Client: What is the target?

Consultant: It is a hemerythrin-like domain-containing protein from Rhodocyclaceae, and the sequence may represent just one domain. The site is mostly helical, with acidic side chains along one stretch and an arginine on another.

Client: Here are the starting sequences. The binder is a nanobody, numbered sequentially along its chain.

Target: MHDYGIIRFGPQYHVGIAQVDQEHQQLFDIVGRIQHSLEQGGDDAQAEARRAVSELLEYTRTHFASEESLMAAAGYPELATHQDLHQELLHQVSDMEIRVEVGEPSASLDLSRFLANWLINHIQAADRRFGAFCEGRQQG

Starting binder: EVKLVESGGGLVQPGGSLRLSCAASGSILGFLLMGWYRQTPGKQRDLVADITKRGTIGYGDSVKGRFTISRDNTKNTVYLQMNSLKPEDTAVYYCYGLNLNFAEYWGQGTQVTVSS

This is the structural model for those sequences.
Amino acid sequence: MHDYGIIRFGPQYHVGIAQVDQEHQQLFDIVGRIQHSLEQGGDDAQAEARRAVSELLEYTRTHFASEESLMAAAGYPELATHQDLHQELLHQVSDMEIRVEVGEPSASLDLSRFLANWLINHIQAADRRFGAFCEGRQQG
Amino acid sequence: EVKLVESGGGLVQPGGSLRLSCAASGSILGFLLMGWYRQTPGKQRDLVADITKRGTIGYGDSVKGRFTISRDNTKNTVYLQMNSLKPEDTAVYYCYGLNLNFAEYWGQGTQVTVSS
């Protein structure tokens, strides 16, 4: 069942690394707040959504740094290319961030939807491979 | 819809070489990252090599120094040159692509068998 209105973190998105799963939960929570605020409507909802978008972008940068640190400590062979993917996302959202700041209609919703789809794809692709790498190293 | 098609697999003696090709049905400039993974029965797919749009390259530890990934944007093809092949390199090799929207694309795989 597809739910573009509110995306909820659940066991299907877990990659098996507690810190990473907790940080992903936080990202999904912020995305949900943006989308819920915009569904409620009104001028206060738009201002809250813009504040939550700023929070989302700042936490995304923190999460990337945290995740890359864990990958480095684990000796993960995909670290360098994973870092490039993180930088490419941040580059792509820079224009969307400007649209949010100048108050373009639908900009906060567009950005929240973009990041939600990115999170789903990134978690199910690249982050699951990191989780599997760590699990494989624990074999004894 | 872009499709990835591998070729170049086969049977080779230990110490031999193979060159795998992954042809995209569209421009590979539409991918942030392309690469090769391999899988043996009962195991997870492992990174062999990948290359980003910006040119950053990664190799799995077991193939570093023996395999080389490259790309030809005019032919929309990514290559894996495999030298000094070992029986441990026997696997199905999959082409992988991650597009500009972070969606994954996989080829159907090509078998590489290293046996005397």

Where do they meet?

Consultant: The binder's CDR2 lies against target Ala80, Thr81 and Asp84, while CDR1 reaches Thr81, Leu85 and Glu88. CDR3 meets Trp118, Asn121, Ala125 and Arg129, and the framework touches Pro77, Glu78 and Arg129. All structures and binding effects here come from computation, not measurement.

Client: What does Gly58→Ser in the binder's CDR2 do?

Consultant: Predicted affinity increases greatly. Glycine only grazes target Thr81, whereas serine packs against it and hydrogen-bonds to it and to the backbone at Pro77 and Thr81. A small hydroxyl seems well suited to these polar groups. Binder Arg54 also gains a salt bridge with target Asp84. This variant becomes the running best.

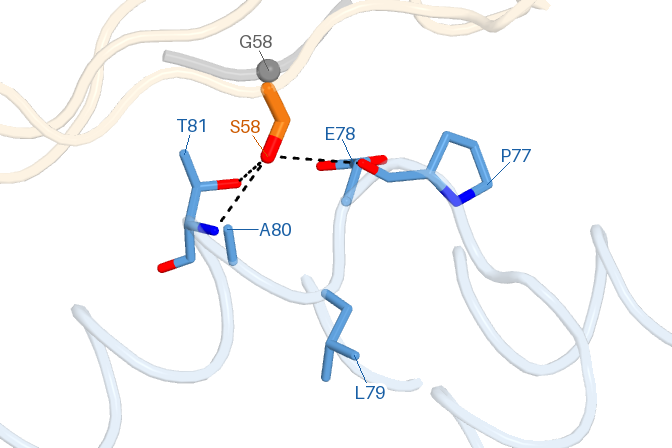
Gly58→Ser is shown beside target Pro77 through Thr81, with the old side chain gray, the new one orange and target residues blue. Each close-up shows one of several predicted models, with close polar atoms joined by dashes; only those that persist from model to model count as bonds in the text.

Client: What about Ser58→Gly together with Tyr96→Phe in CDR3?

Consultant: The calculation strongly disfavors the pair. Glycine gives up the serine's hydrogen bonds. Phe96 still rests against target Arg129 but lacks the hydroxyl that bonded to it. Given the previous comparison, losing serine could explain the drop, so the cost of Phe96 is uncertain. Ser58 and Tyr96 stay.

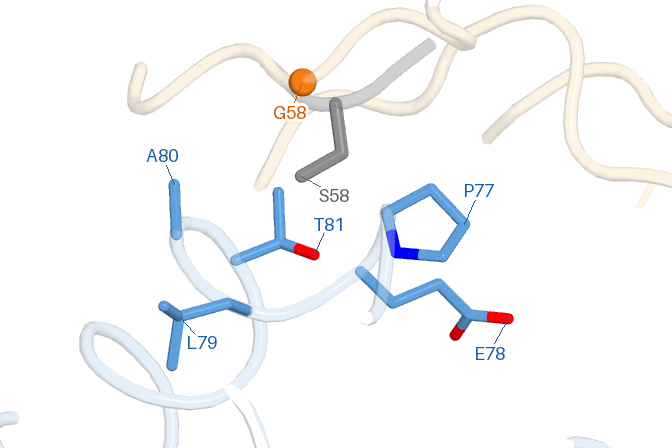
Ser58→Gly is shown with target Pro77 through Thr81.

Client: And Leu33→Phe in CDR1 with Tyr59→Asn in CDR2?

Consultant: That variant is far inferior by the score. Binder Leu33 packs against target Thr81 and Leu85, while phenylalanine keeps only Leu85. Position 59 hardly reaches target Pro77 with either side chain. A poorly fitting ring at 33 is a plausible cause, though this pairing cannot establish it. Neither mutation is kept.

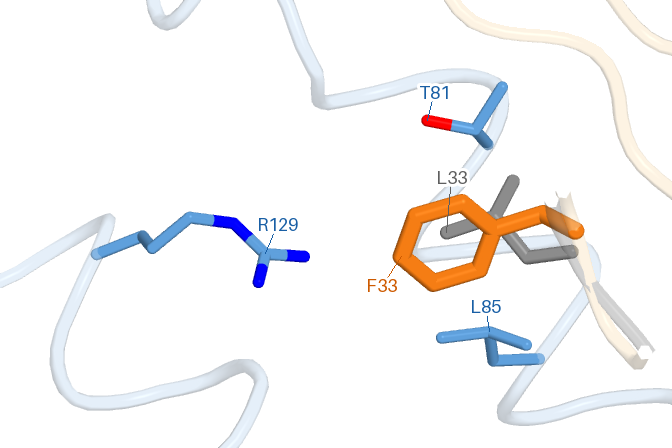
Leu33→Phe is shown with target Thr81, Leu85 and Arg129.

Client: How do Phe102→Tyr and Ala103→Gly in CDR3 fare?

Consultant: Together they are computed to be favorable. Phe102 lies against target Trp118; tyrosine instead meets Met1 and His2, hydrogen-bonding to the Met1 backbone. Binder Leu100 picks up contacts with target Phe114 and Trp118. Position 103 only brushes Asn121 either way, but glycine may let the loop settle differently. The credit cannot be divided, and both join the running best.

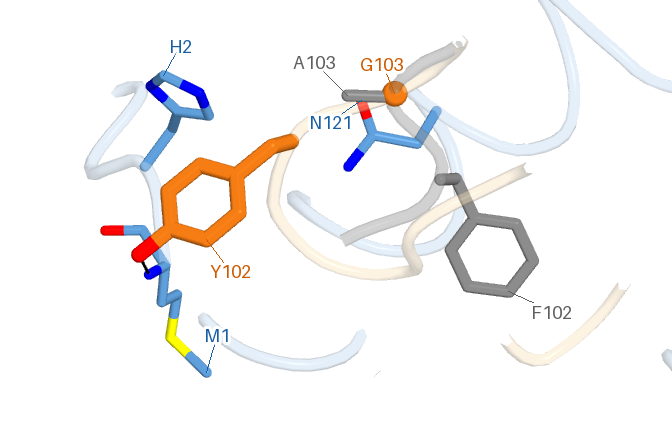
Phe102→Tyr and Ala103→Gly are shown near target Met1, His2 and Asn121, with the old binder laid onto the new pose.

Client: What happens with Lys53→Arg and Thr56→Val in CDR2?

Consultant: Predicted affinity increases. Lys53 has no stable target contact, but arginine lies against Glu88 and forms a salt bridge, its broad charged tip suiting the carboxylate. Val56 keeps threonine's packing on target Ala80, Thr81 and Asp84 while giving up the hydrogen bond to Asp84. Binder Arg54 loses a salt bridge to Glu88 but now packs against both acids. Both mutations carry forward, with their separate contributions unknown.

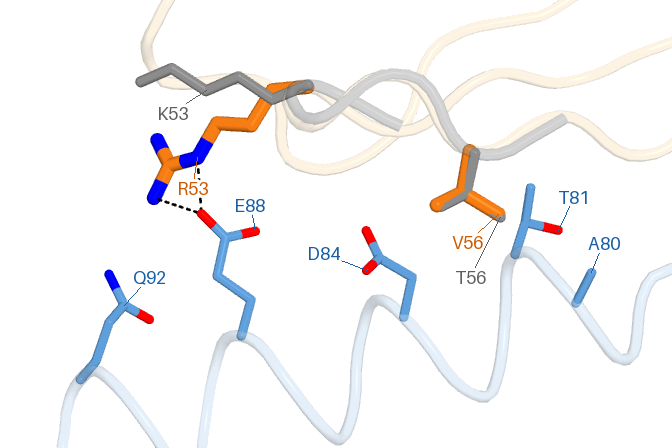
Thr56→Val and Lys53→Arg are shown with target Ala80, Thr81, Asp84, Glu88 and Gln92.

Client: What about Leu32→Val in CDR1 plus Leu98→Arg in CDR3?

Consultant: The combination is computed to be unfavorable. Val32 makes firmer contact with target Leu85 and Glu88 than leucine does. However, Arg98 loses leucine's packing on Ala125 and only skims the nearby residues. Binder Leu100 also loses its backbone hydrogen bond to target Asn121, and Arg53 and Arg54 stop packing on Glu88. These losses may outweigh the gain, and the running best stands.

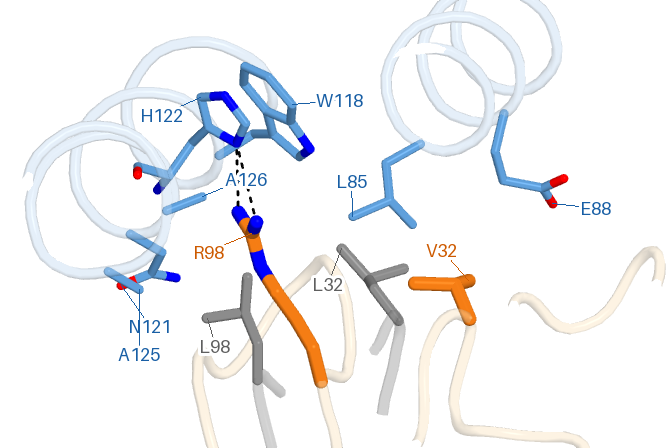
Leu98→Arg and Leu32→Val are shown among target Leu85, Glu88, Trp118, Asn121, His122, Ala125 and Ala126.

Client: And Asp50→Arg in CDR2 with Tyr102→Arg in CDR3?

Consultant: Predicted affinity decreases sharply, and no reliable binding arrangement emerges. Binder Asp50 sits near the like-charged target Glu78, so reversing its charge looks attractive. Yet it also packs on Glu78 and Thr81 and hydrogen-bonds to Thr81, a fit that long arginine might disrupt. Tyr102 makes only light contact in the running best. Without a dependable pose, neither mutation can be singled out, and both are dropped.

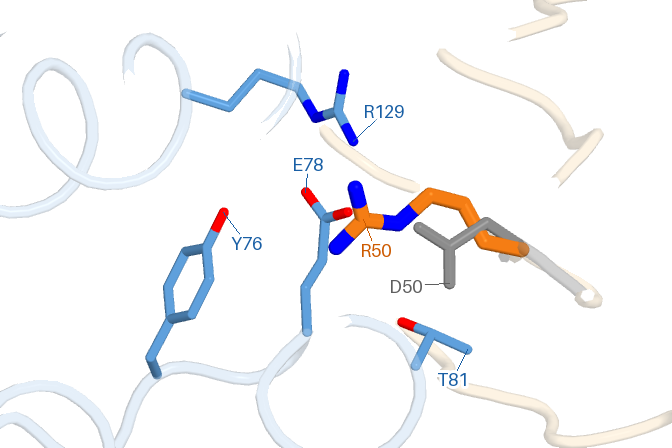
Asp50→Arg is shown near target Tyr76, Glu78, Thr81 and Arg129, with the variant laid onto the earlier design's pose.

Client: What does Tyr102→Trp do alone?

Consultant: The score is essentially unchanged. Tyrosine lightly touches target Met1, His2 and Asn121, and tryptophan just brushes Asn121. This loosely engaged CDR3 position appears to accommodate a larger ring without benefiting from it. Tyr102 remains.

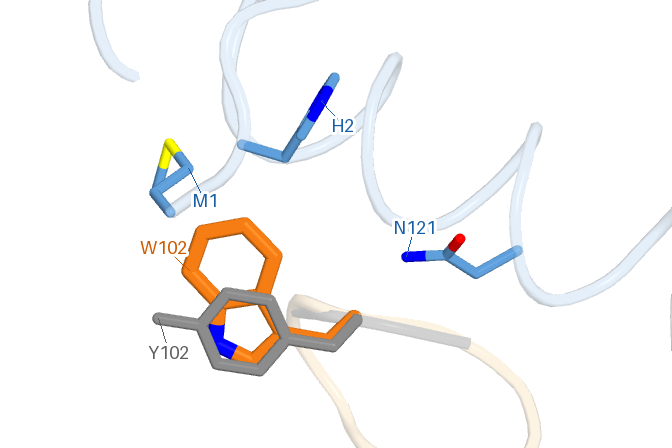
Tyr102→Trp is shown with target Met1, His2 and Asn121.

Client: And Leu98→Arg by itself?

Consultant: It is heavily disfavored by the calculation. Here arginine keeps the contact with target Ala125 and adds a hydrogen bond to His122. Across the interface, though, binder Arg53 loses its packing on Glu88, and Arg54 loses its packing on Asp84 and Glu88 despite gaining a salt bridge. Both Arg98 variants loosen this CDR2 packing, suggesting that the long, charged side chain disturbs the overall fit. Leucine stays.

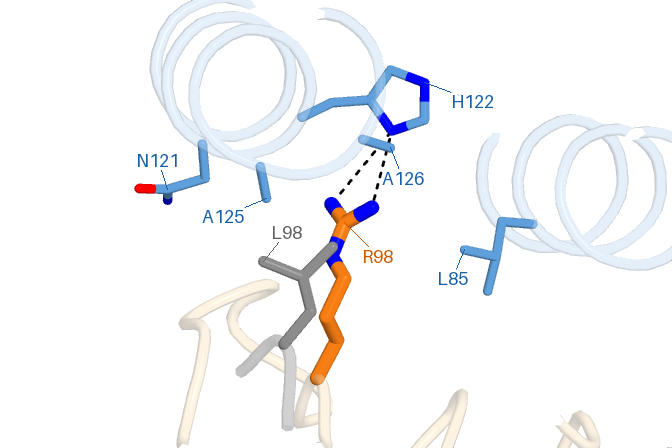
Leu98→Arg is shown with target Leu85, Asn121, His122, Ala125 and Ala126.

Client: How about Leu32→Tyr in CDR1 with Ser58→Arg in CDR2?

Consultant: This is computed to be very unfavorable, with no trustworthy pose. Leu32 has only glancing contacts with target Leu85, Glu88 and Trp118, whereas Ser58 bonds closely to Pro77 and Thr81. Arginine probably cannot fit where that small hydroxyl does, although Tyr32 may contribute too. Neither is adopted.

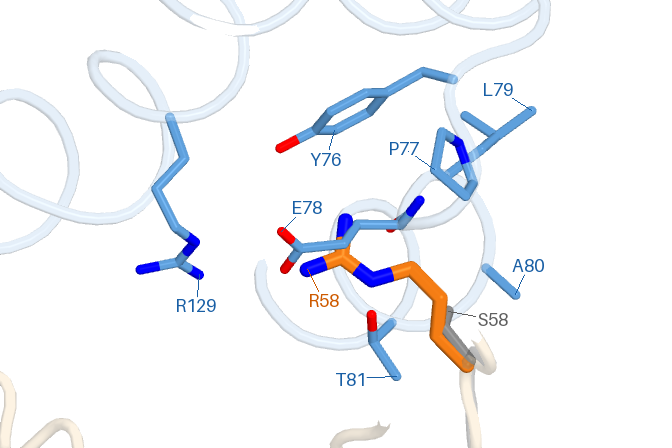
Ser58→Arg is shown near target Tyr76 through Thr81 and Arg129, with the variant laid onto the earlier design's pose.

Client: What comes of Leu100→Glu in CDR3?

Consultant: Predicted affinity stays about level. The backbone hydrogen bond to target Asn121 disappears, and glutamate finds no lasting partner. Binder Leu33, Arg53 and Leu98 each lose some packing, while Tyr102 gains contact with target Trp118 and Asn121, and Leu32 with Leu85. The changes may roughly cancel. The running best keeps Leu100.

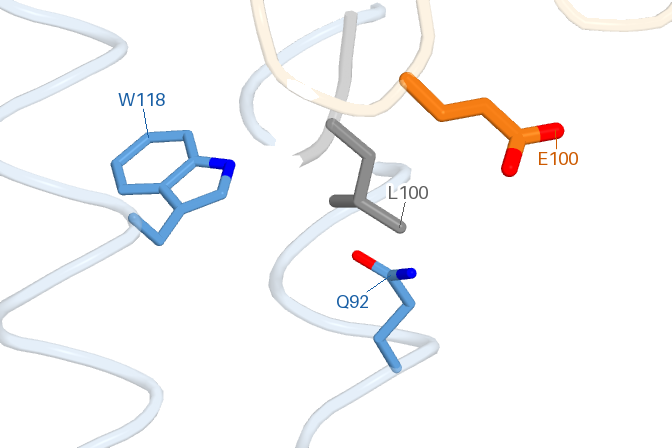
Leu100→Glu is shown with target Gln92 and Trp118.

Client: What about Leu33→Phe on its own?

Consultant: Predicted affinity decreases steeply. Leucine's contacts with target Thr81 and Leu85 vanish, and phenylalanine makes no consistent contact in their place. Binder Glu104 also loses its salt bridge to target Arg129. This isolates the CDR1 mutation: both are hydrophobic, but the rigid ring apparently fits this helix surface less well than branched leucine, which is retained.

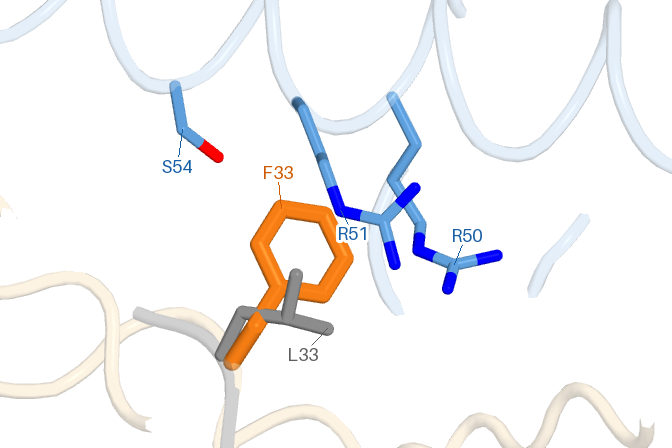
Leu33→Phe is shown with target Arg50, Arg51 and Ser54, with the old binder laid onto the new pose.

Client: And Tyr59→Phe in CDR2?

Consultant: The calculation is about neutral on it. Either ring only grazes target Pro77, so the hydroxyl seems to add little at this edge of the interface. Tyr59 stays.

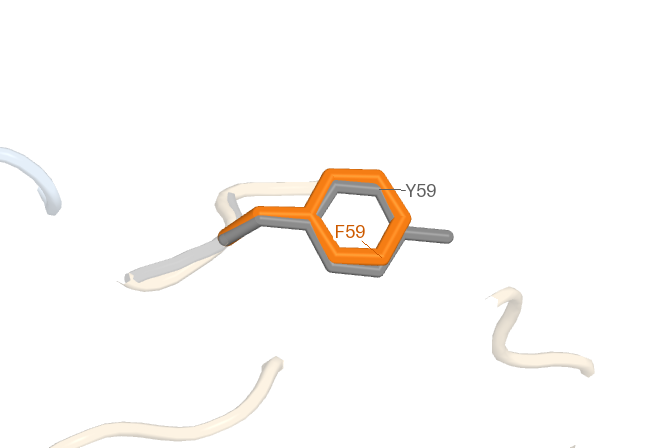
Tyr59→Phe is shown with no target residue close enough to be drawn.

Client: What do Tyr102→Phe and Gly103→Ala do?

Consultant: Restoring these CDR3 residues is inferior by the score. Phe102 packs on target Trp118 and Asn121, more firmly than tyrosine touches anything, while Ala103 makes no steady contact. But binder Leu100 loses its bond to Asn121, Leu98 moves from Ala125 to Leu85, and Arg53 loses packing on Glu88. How the whole loop sits may matter more than the ring's own contacts. Tyr102 and Gly103 remain, still supported only as a pair.

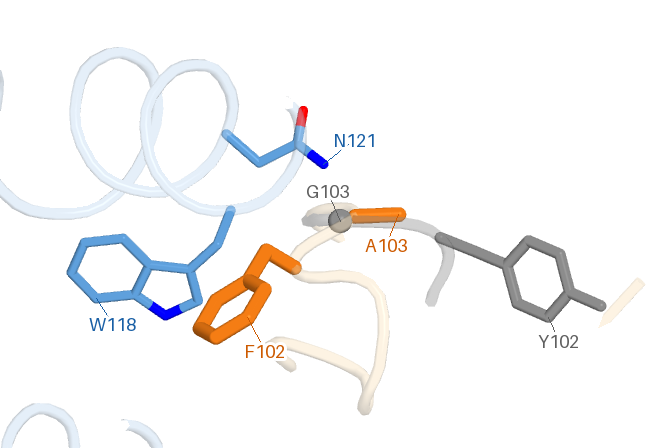
Tyr102→Phe and Gly103→Ala are shown near target Trp118 and Asn121, with the old binder laid onto the new pose.

Client: How about Tyr96→Glu and Glu104→Tyr in CDR3?

Consultant: The calculation disfavors the swap. Target Arg129 still receives a salt bridge, now from Glu96, and a hydrogen bond, now from Tyr104, which also keeps the contact with Ala125. Lost are the packing of Tyr96 on Arg129 and of binder Arg53 on Glu88. Placement of the ring and the charge seems to matter, so the original arrangement stays.

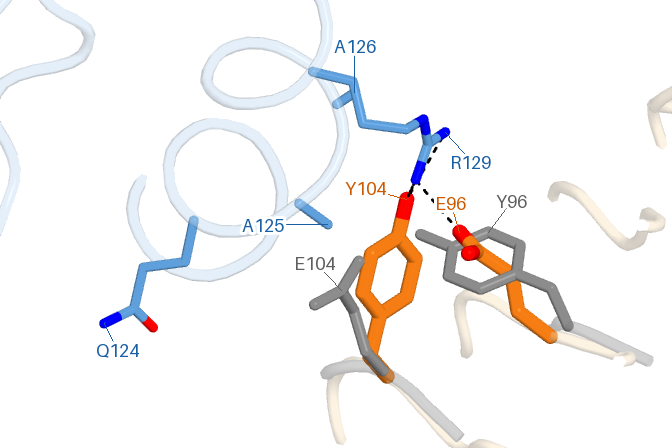
Glu104→Tyr and Tyr96→Glu are shown with target Gln124, Ala125, Ala126 and Arg129.

Client: And Ser58→Pro in CDR2?

Consultant: It is computed to be strongly unfavorable. Proline still packs on target Thr81 but has neither a hydroxyl nor a backbone NH, and serine's hydrogen bonds disappear. Binder Asp50 also loses hold of Thr81, and framework Leu47 of Pro77. As with glycine, missing polar bonds probably cost the design here, so Ser58 is kept.

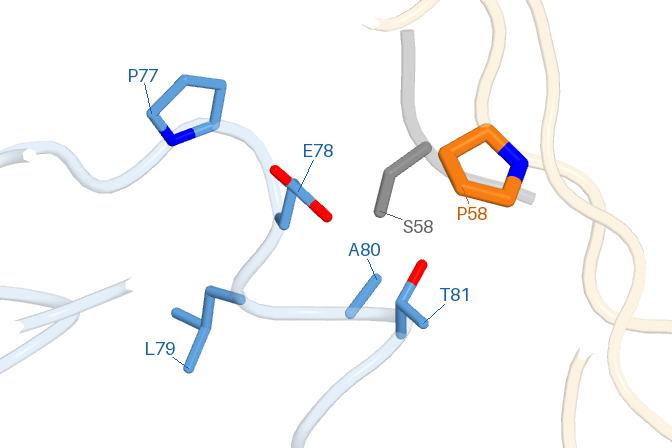
Ser58→Pro is shown with target Pro77 through Thr81.

Client: Which design is best overall?

Consultant: The one carrying Lys53→Arg, Thr56→Val, Gly58→Ser, Phe102→Tyr and Ala103→Gly. Its predicted affinity is far above the start's, and its modelled interface is confident.

Final binder: EVKLVESGGGLVQPGGSLRLSCAASGSILGFLLMGWYRQTPGKQRDLVADITRRGVISYGDSVKGRFTISRDNTKNTVYLQMNSLKPEDTAVYYCYGLNLNYGEYWGQGTQVTVSS

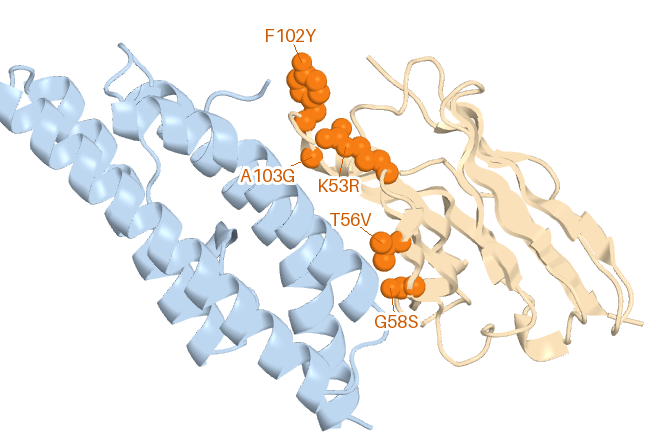
The whole final complex is shown with the target pale blue, the binder pale orange and side chains that differ from the start as orange spheres.

Client: What does this target want from a binder?

Consultant: The predictions favor close, small-scale contacts around target Pro77 and Thr81, above all the hydroxyl of binder Ser58, alongside Asp50 and Leu47. Leucines at binder positions 33 and 98 suit target Leu85 and Ala125. The acidic Asp84 and Glu88 are met by binder Arg53 and Arg54, with Thr52 and Val56 packing nearby. Target Arg129 is held by binder Tyr37, Tyr96 and Glu104. Tyr102 with Gly103 is favored as a pair, while Phe59, Glu100 or Trp102 makes little difference.

The predictions argue against glycine or proline at 58, phenylalanine at 33, arginine at 98, and exchanging the residues at 96 and 104. Arginine at 50, 58 or 102 is suspect, though seen only in combinations. An added contact appears worthwhile only when the surrounding fit survives.